Mutating an antibody against a Novosphingobium cupin domain

A surface of strands and short loops, rich in glycine, serine and threonine, gives an antibody few large side chains to grip. A binder must make use of exposed backbone and small nonpolar patches while accommodating scattered charges. This was the problem posed by a site on the (S)-ureidoglycine aminohydrolase cupin domain-containing protein from Novosphingobium.

Target sequence: MALALPATAALADTGAASITKPAKLASSAVTAALASSAAHHSNEGGAAVSDLPQLHSADKKFMSGAYAVAGPNHGSFTGAGYPVNEFMVFLSGGVTLTSADGTVLEVKAGDAVSIPKGWLGRWDSAGYQKFYVVYDPEKPVE

Starting antibody Fv: VH: QVQLVQSGGGLVKPGGSLRLSCAASGFDFSKNWMSWIRQAPGKGLEWVSDISHNGSRIEYADFVKGRLTISRDNVKNSMYLHMNSLRVEDTAVYYCARGLMIFAVWGQGTLVTVSA VL: EIVMTQSPGTLSLSPGETATLSCRASQMDENPVWAWYQQRRGQAPRLLIYGDSTRNTDTPDRFRGSGSGTDFILTISRLEPEDFAVYYCQYGNDEPITFGQGTKLEIK

In silico complex, binder last:
């Protein structure tokens, strides 16, 4: 139950950049898109997870998409900390981010948040949908 | 300018009660977990309790056994430790600290002495 | 329950020397948080090192943390008079937080 990152589902295809024209994730349609067969589905800690990656860079260091968790979702980022730089916009639900020093940031639907690679802290959510961008300057994002 | 200022210690007989106070300034107290950590004379540090930013989550070390109660007042930017049924082994300097996993800001400490 | 063991209990050195302080956890947590604190006589503890080896913002660069698994080391190079104090390690990522019993670094 540790990981709240969207990026673990590799698209089956892919040695190259995936899209060649702009692709839209309409906020009014994202719930249906995440439920569809176009998304990757898994179960994490008893919560259903849907991941709909859209852009993978050719070097795999950048990814964008939509992601949902349908129930409680908790993670601890210790040791090396948060594995990627991530920007996300929450469409529904939210997350409470608690840094190791005790600082709490409550993130709600409509909010955007950035988490730097290496962040030490906790992720606690009752479920959410988000748009995400992830980036790692050192290695491929899976 | 980030500061925790403590008060409320003293000498009390076994079975007695005290309330320790910790006043915060220089940061957004309502967005931070707070902890109590104690140190018996000549001994090491011992974690006592923590409280979430909004008070919805509270944890105690096992030795507390319901005798100590942590609370906070986010309007007054203050945290408290309500101490009851005190025992000689509770004699220590009590520190308030900002933190959950690591403690980067500490109060000056308040001595509690439990002695007949 | 994880027990933290620090060694040595007391270390006697002179200014300018290098101190090596060790901390051992009795068992491994999956992804622990390590920290080192300094406590000078009559003062509150002060965070020095956290995570693997990250110095707190006001920690001099002569303080270095290292280690792996259940064994962690604080190295203090070029000891200054103000470095003679008690040092505590900390281990854990959830409650209860546990501290080592301390190492007293004293002037020879």
């Amino acid at each position: 139950m540790a990981l709240a990152l969207p990026a673990t589902a590799a698209l089956a295809d892919t040695g190259a950049a995936s899209i060649t024209k702009p692709a839209k994730l309409a906020s009014s349609a994202v719930t249906a898109a995440l439920a569809s067969s176009a998304a990757h589905h898994s179960n994490e800690g008893g919560a259903a997870v849907s991941d709909l990656p859209q852009l993978h860079s050719a070097d795999k260091k950048f990814m964008s998409g939509a992601y949902a968790v349908a129930g409680p979702n908790h993670g601890s980022f210790t040791g090396a900390g948060y594995p990627v730089n991530e920007f996300m916009v929450f469409l529904s639900g939210g997350v409470t981010l608690t840094s190791a020093d005790g600082t709490v940031l409550e993130v709600k639907a409509g909010d955007a948040v950035s988490i730097p690679k290496g962040w030490l802290g906790r992720w606690d959510s009752a479920g959410y949908q988000k748009f995400y961008v992830v980036y790692d300057p050192e290695k491929p994002v899976e | 300018q980030v500061q925790l200022v403590q008060s409320g210690g003293g000498l009390v007989k076994p079975g007695g009660s005290l309330r320790l106070s910790c006043a915060a300034s220089g940061f957004d107290f309502s967005k931070n977990w707070m902890s109590w950590i104690r140190q018996a004379p000549g001994k090491g540090l011992e974690w006592v309790s923590d409280i979430s930013h909004n008070g919805s989550r509270i944890e105690y070390a096992d030795f507390v056994k319901g005798r100590l109660t942590i609370s906070r007042d986010n309007v007054k930017n203050s945290m408290y430790l309500h101490m009851n049924s005190l025992r000689v082994e509770d004699t220590a300097v009590y520190y308030c600290a900002r933190g959950l996993m690591i403690f980067a800001v500490w109060g000056q400490g308040t001595l509690v002495t439990v002695s007949a | 329950e994880i027990v933290m063991t620090q060694s040595p209990g007391t270390l006697s050195l002179s200014p300018g020397e290098t101190a090596t302080l060790s901390c051992r956890a009795s068992q491994m947590d999956e992804n622990p948080v390590w920290a080192w604190y300094q406590q000078r006589r009559g003062q509150a503890p002060r965070l020095l090192i956290y995570g693997d080896s990250t110095r707190n913002t006001d920690t001099p660069d002569r303080f270095r943390g290292s280690g792996s698994g259940t064994d962690f080391i604080l190295t203090i190079s070029r000891l200054e008079p103000e470095d003679f104090a008690v040092y505590y390690c900390q281990y854990g990522n959830d409650e209860p937080i546990t501290f080592g019993q301390g190492t007293k670094l004293e002037i020879k």

All structures and binding changes described here were predicted, not measured. Residues are numbered sequentially along each chain.

The starting antibody was the first baseline, the design against which candidates were compared. Its heavy-chain loops formed backbone hydrogen bonds with target Ala100, Gly102 and Val104, while light-chain Asn31 and Val33 rested against target Thr78.

With arginine in place of heavy-chain Asn32 and proline in place of heavy-chain Leu100, predicted binding was far worse than the baseline's. Asn32 had hydrogen-bonded to target Thr103, and Leu100 had leaned on target Arg122. The candidate could not be placed reliably on the target, so its contacts were unknown.

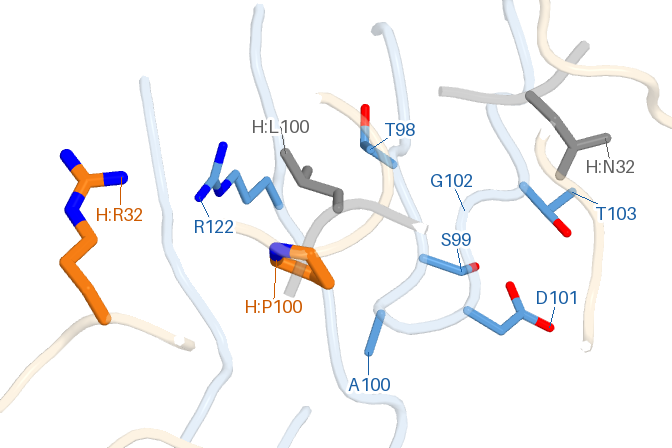
Proline for heavy-chain Leu100 and arginine for heavy-chain Asn32, with old side chains gray, new ones orange, and target residues including Thr103 and Arg122 blue. These views use one predicted model apiece and draw its polar contacts as dashes; some don't hold up in repeat predictions, and the text doesn't count them.

Introducing glutamine in place of heavy-chain Asn32 and tyrosine in place of heavy-chain Gly99 sharply decreased predicted affinity. No dependable model of the complex emerged. Gly99 had grazed target Asp101 and Gly102, beside the threonine held by Asn32, so enlarging both residues may have crowded that turn.

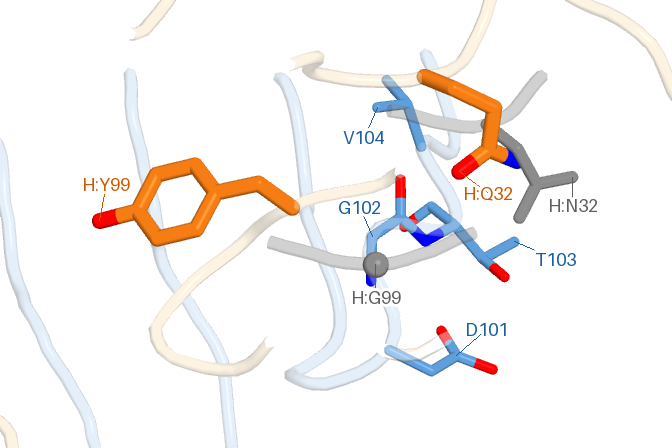
Glutamine for heavy-chain Asn32 and tyrosine for heavy-chain Gly99, near target Asp101 through Val104.

Modelled binding with asparagine in place of heavy-chain Trp33 and leucine in place of heavy-chain Met101 was worse than the baseline's. Both positions kept their backbone hydrogen bonds, but the shorter, branched leucine missed target Gly121 and Arg122, which methionine had reached. New contacts from heavy-chain Leu100 and light-chain Asn31 apparently did not compensate.

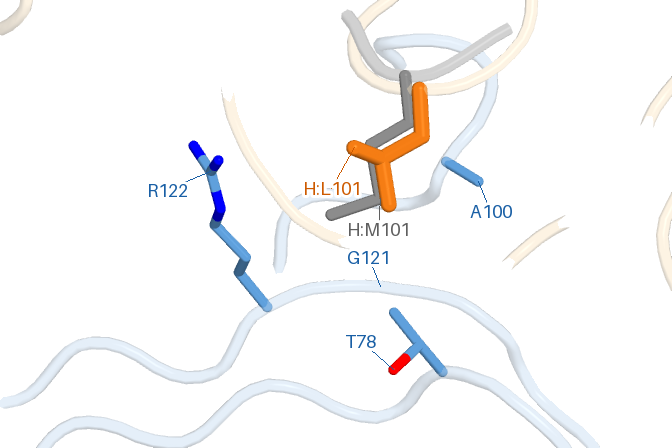
Leucine for heavy-chain Met101, with target Thr78, Ala100, Gly121 and Arg122.

Putting asparagine in place of light-chain Tyr50 and tyrosine in place of light-chain Gly51 lowered computed affinity. Both original residues had brushed target Leu120. The new tyrosine, in CDR-L2, settled against it, while the asparagine made no lasting contact. Losing glycine's flexibility or the neighboring framework ring may have outweighed the added packing.

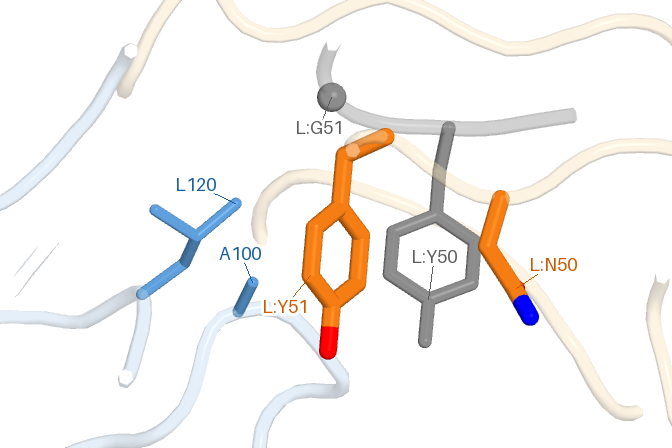
Asparagine for light-chain Tyr50 and tyrosine for light-chain Gly51, with target Ala100 and Leu120.

Once tyrosine stood in place of heavy-chain Arg57 and histidine in place of light-chain Pro32, expected affinity was about unchanged. The tyrosine removed a positive charge near target Arg122, and the histidine formed a backbone-mediated hydrogen bond with target Thr78, which proline had only skimmed. Light-chain Asn31 lost its packing there, perhaps cancelling any benefit.

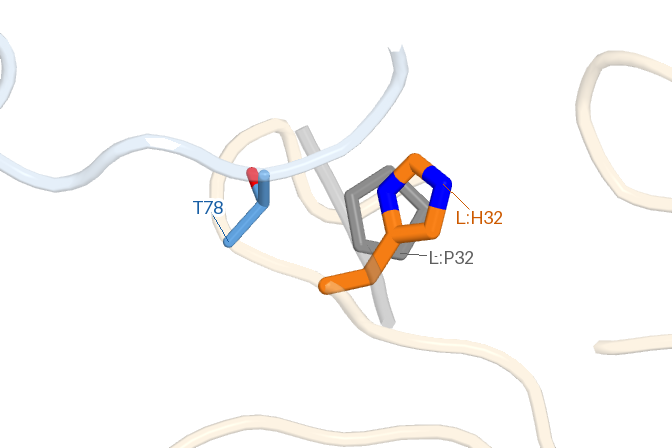
Histidine for light-chain Pro32, beside target Thr78.

The predicted binding outlook for glycine in place of heavy-chain Arg57 and tryptophan in place of light-chain Tyr50 was roughly neutral. The like charge near target Arg122 again disappeared, and the larger ring pressed more fully on target Leu120. Both changes looked chemically reasonable, but the pair brought no clear gain and was not kept.

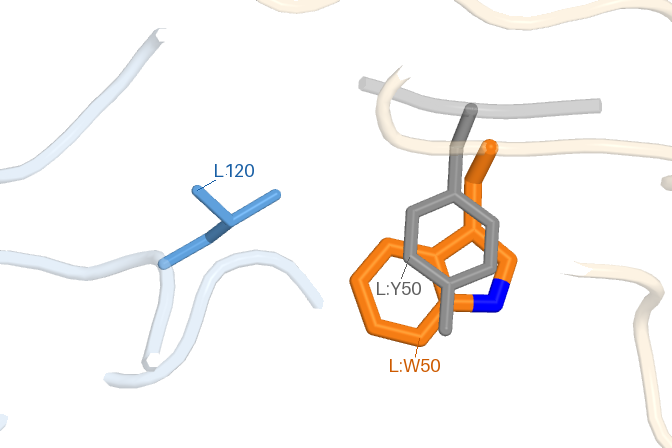
Tryptophan for light-chain Tyr50, beside target Leu120.

With proline in place of heavy-chain Asn32 and glycine in place of heavy-chain Arg98, computed binding fell far below the baseline's. The original residues had met target Thr103 and, faintly, Asp101, whereas the candidate had no trustworthy bound arrangement. Proline restricts a backbone and glycine loosens it, so either could have disturbed its loop.

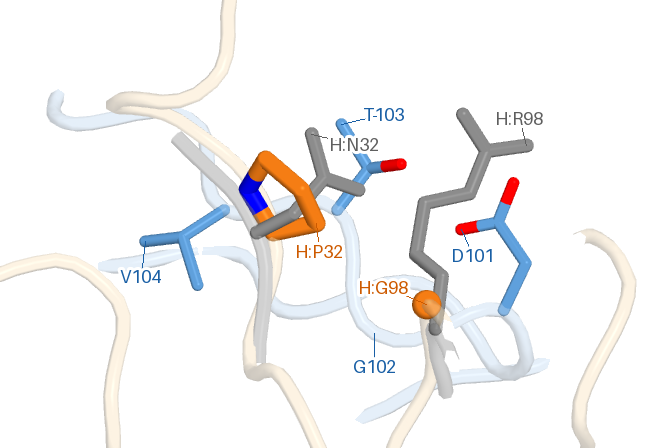
Proline for heavy-chain Asn32 and glycine for heavy-chain Arg98, near target Asp101 through Val104.

Introducing leucine in place of heavy-chain His53 and proline in place of heavy-chain Leu100 greatly decreased predicted affinity. The antibody's position was again uncertain. His53 had lain against target Val104 and hydrogen-bonded to target Glu106, a bond that leucine's side chain cannot make. Proline may also have distorted CDR-H3.

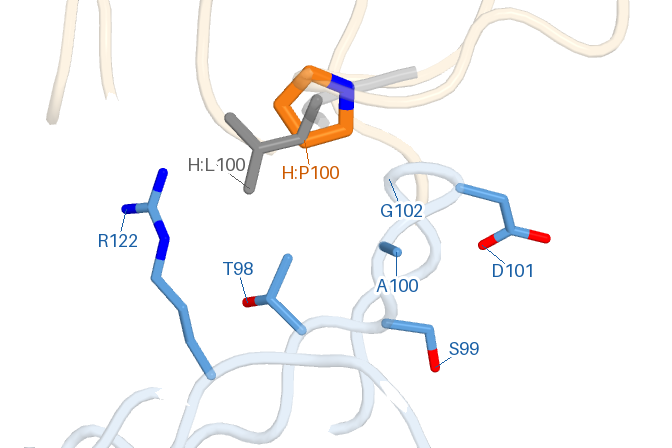
Proline for heavy-chain Leu100, overlaid on the baseline's pose, with target Thr98 through Gly102 and Arg122.

Modelled binding with asparagine in place of heavy-chain Lys31 and glycine in place of heavy-chain Leu100 was much worse than the baseline's. No convincing complex was obtained. Lys31 had bonded to target Val104 through its backbone, as asparagine also could, so losing leucine's packing against target Arg122 seemed the likelier cause.

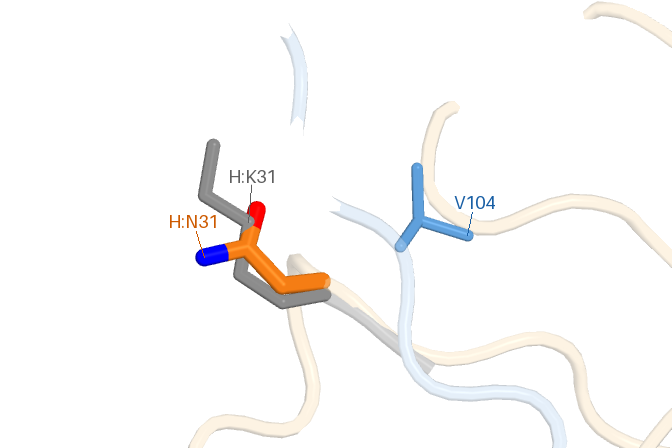
Asparagine for heavy-chain Lys31, beside target Val104.

Putting aspartate in place of heavy-chain Asn54 and serine in place of heavy-chain Gly99 lowered expected affinity. Position 54 had no stable target contact before or after. The serine gained a backbone hydrogen bond with target Gly102, and heavy-chain Arg98 formed a salt bridge with target Asp101. These contacts did not explain the decline.

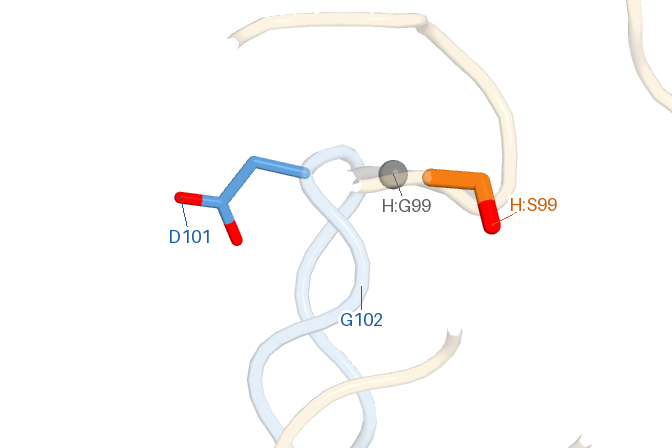
Serine for heavy-chain Gly99, with target Asp101 and Gly102.

Once leucine stood in place of heavy-chain Lys31 and tyrosine in place of light-chain Asn31, predicted affinity was lower. The positions kept their respective contacts with target Val104 and Thr78, and light-chain Asn93 gained a hydrogen bond with target Arg122. Nothing in the contacts accounted for the loss.

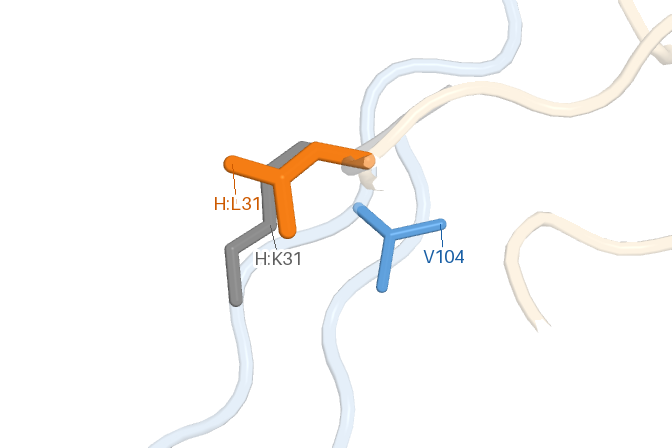
Leucine for heavy-chain Lys31, beside target Val104.

The predicted binding outlook for leucine in place of heavy-chain Lys31 and alanine in place of heavy-chain Asn32 was positive. Leucine kept the backbone bond with target Val104 and now packed against it, a good match of nonpolar residues. Alanine gave up the hydrogen bond to target Thr103 but may have freed space, since heavy-chain Arg98 now lay against that threonine and formed a salt bridge with target Asp101. Heavy-chain Trp33 also reached target Thr98. The same leucine had appeared in the preceding candidate, so it could not be credited alone. Both mutations entered the baseline.

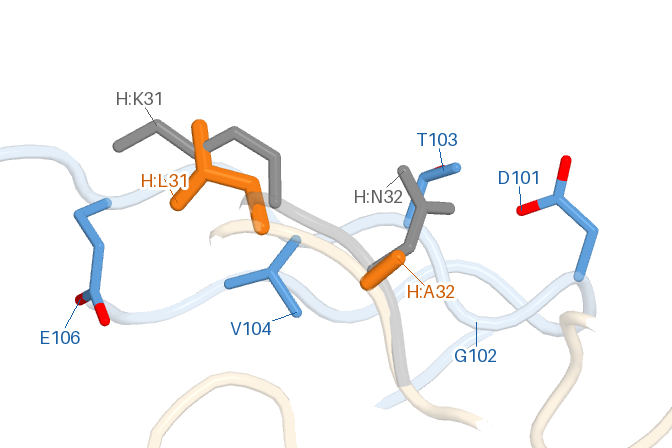
Leucine for heavy-chain Lys31 and alanine for heavy-chain Asn32, with target Asp101 through Val104 and Glu106.

With phenylalanine in place of light-chain Tyr50 and arginine in place of light-chain Asn93, computed binding about equalled that of the new baseline. Phenylalanine grazed target Leu120 as tyrosine had. Arginine preserved the packing against target Thr78 but lost the hydrogen bond with target Arg122, at no evident net cost. Neither mutation was kept.

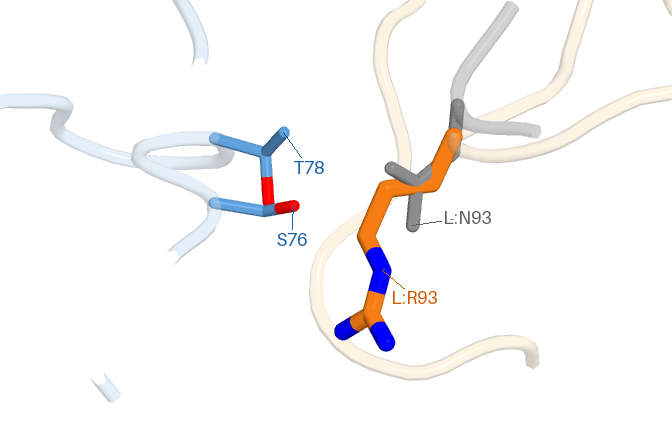
Arginine for light-chain Asn93, with target Ser76 and Thr78.

Introducing histidine in place of heavy-chain Trp33 and tyrosine in place of light-chain Glu30 increased predicted affinity. The smaller histidine ring retained the packing against target Thr98 and Gly102, and the backbone bond survived. Tyrosine lightly met target Thr78, whereas glutamate had lacked a lasting partner. Heavy-chain Arg98 and light-chain Asn31 gained hydrogen bonds to the backbone of target Asp101 and Gly79, respectively. These may have outweighed the contacts that target Arg122 lost with heavy-chain Met101 and light-chain Asn93 and Glu95. Both mutations joined the baseline, their separate contributions unknown.

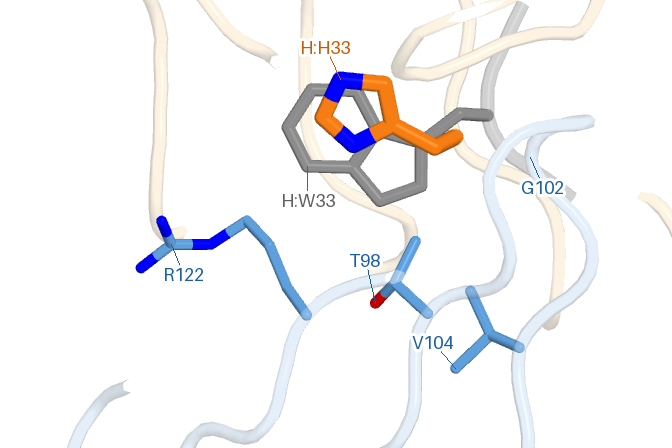
Histidine for heavy-chain Trp33, with target Thr98, Gly102, Val104 and Arg122.

Modelled binding with glutamate in place of both heavy-chain Arg57 and Leu100 was far worse than the baseline's. Each glutamate formed a salt bridge with target Arg122, but position 100 stopped packing against target Ala100. Heavy-chain His33 also lost target Thr98, and light-chain Asp94 lost its hydrogen bond to target Ser76 and its packing against Arg122. Stripping water from a carboxylate in leucine's place may have cost more than the salt bridges returned.

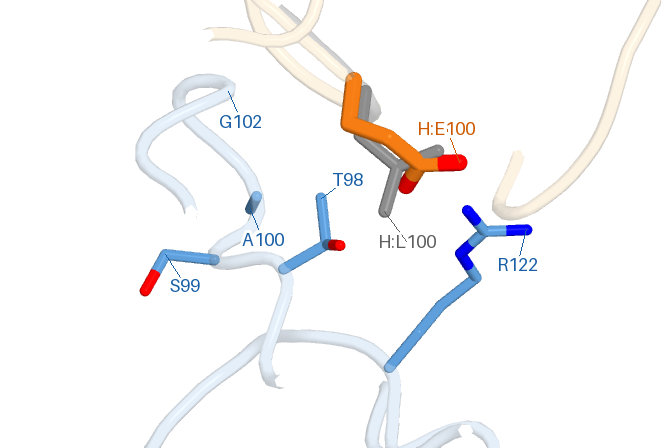
Glutamate for heavy-chain Leu100, with target Thr98, Ala100 and Arg122.

Putting serine in place of heavy-chain Ala32 and leucine in place of heavy-chain Ile102 steeply lowered expected affinity. Serine made the same faint contacts as alanine, while leucine held target Ala100 but lost isoleucine's packing against target Asp101. Heavy-chain Arg98 and light-chain Pro32 lost hydrogen bonds to the backbone of target Asp101 and Gly79, respectively. The fit seemed sensitive to even small changes in polarity or branching.

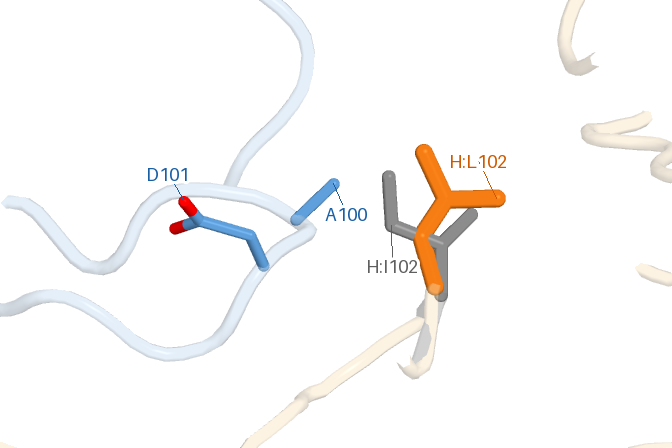
Leucine for heavy-chain Ile102, with target Ala100 and Asp101.

The best design carried heavy-chain Leu31, Ala32 and His33 with light-chain Tyr30. It was predicted to bind far better than the starting antibody, with a confidently modelled interface.

Final sequence: VH: QVQLVQSGGGLVKPGGSLRLSCAASGFDFSLAHMSWIRQAPGKGLEWVSDISHNGSRIEYADFVKGRLTISRDNVKNSMYLHMNSLRVEDTAVYYCARGLMIFAVWGQGTLVTVSA VL: EIVMTQSPGTLSLSPGETATLSCRASQMDYNPVWAWYQQRRGQAPRLLIYGDSTRNTDTPDRFRGSGSGTDFILTISRLEPEDFAVYYCQYGNDEPITFGQGTKLEIK

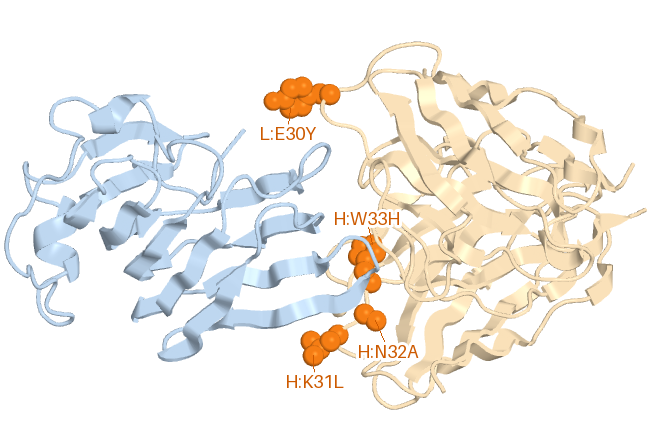
The whole final complex, with the target pale blue, the antibody pale orange and the mutated side chains as orange spheres.

Overall, the predictions favored backbone pairing of heavy-chain positions 31, 33 and 100 to 102 with target Val104, Gly102 and Ala100, respectively. The preferred heavy-chain combination had nonpolar leucine at 31, small alanine at 32, a compact ring at 33, and hydrophobic Leu100, Met101 and Ile102. Heavy-chain Arg98 and His53 supplied polar partners for target Asp101 and Glu106. Light-chain residues 31 to 33 covered target Thr78 and Gly79, while light-chain Asp94 paired with target Ser76 and Arg122.

Because mutations came in pairs, the warnings remained tentative. The predictions disfavored proline, glycine or glutamate at heavy-chain 100, added bulk at heavy-chain 32 and 99, and leucine at heavy-chain 101 or 102. They favored preserving the close fit around the target's Ala100 to Val104 segment over adding contacts with its Leu120 or Arg122.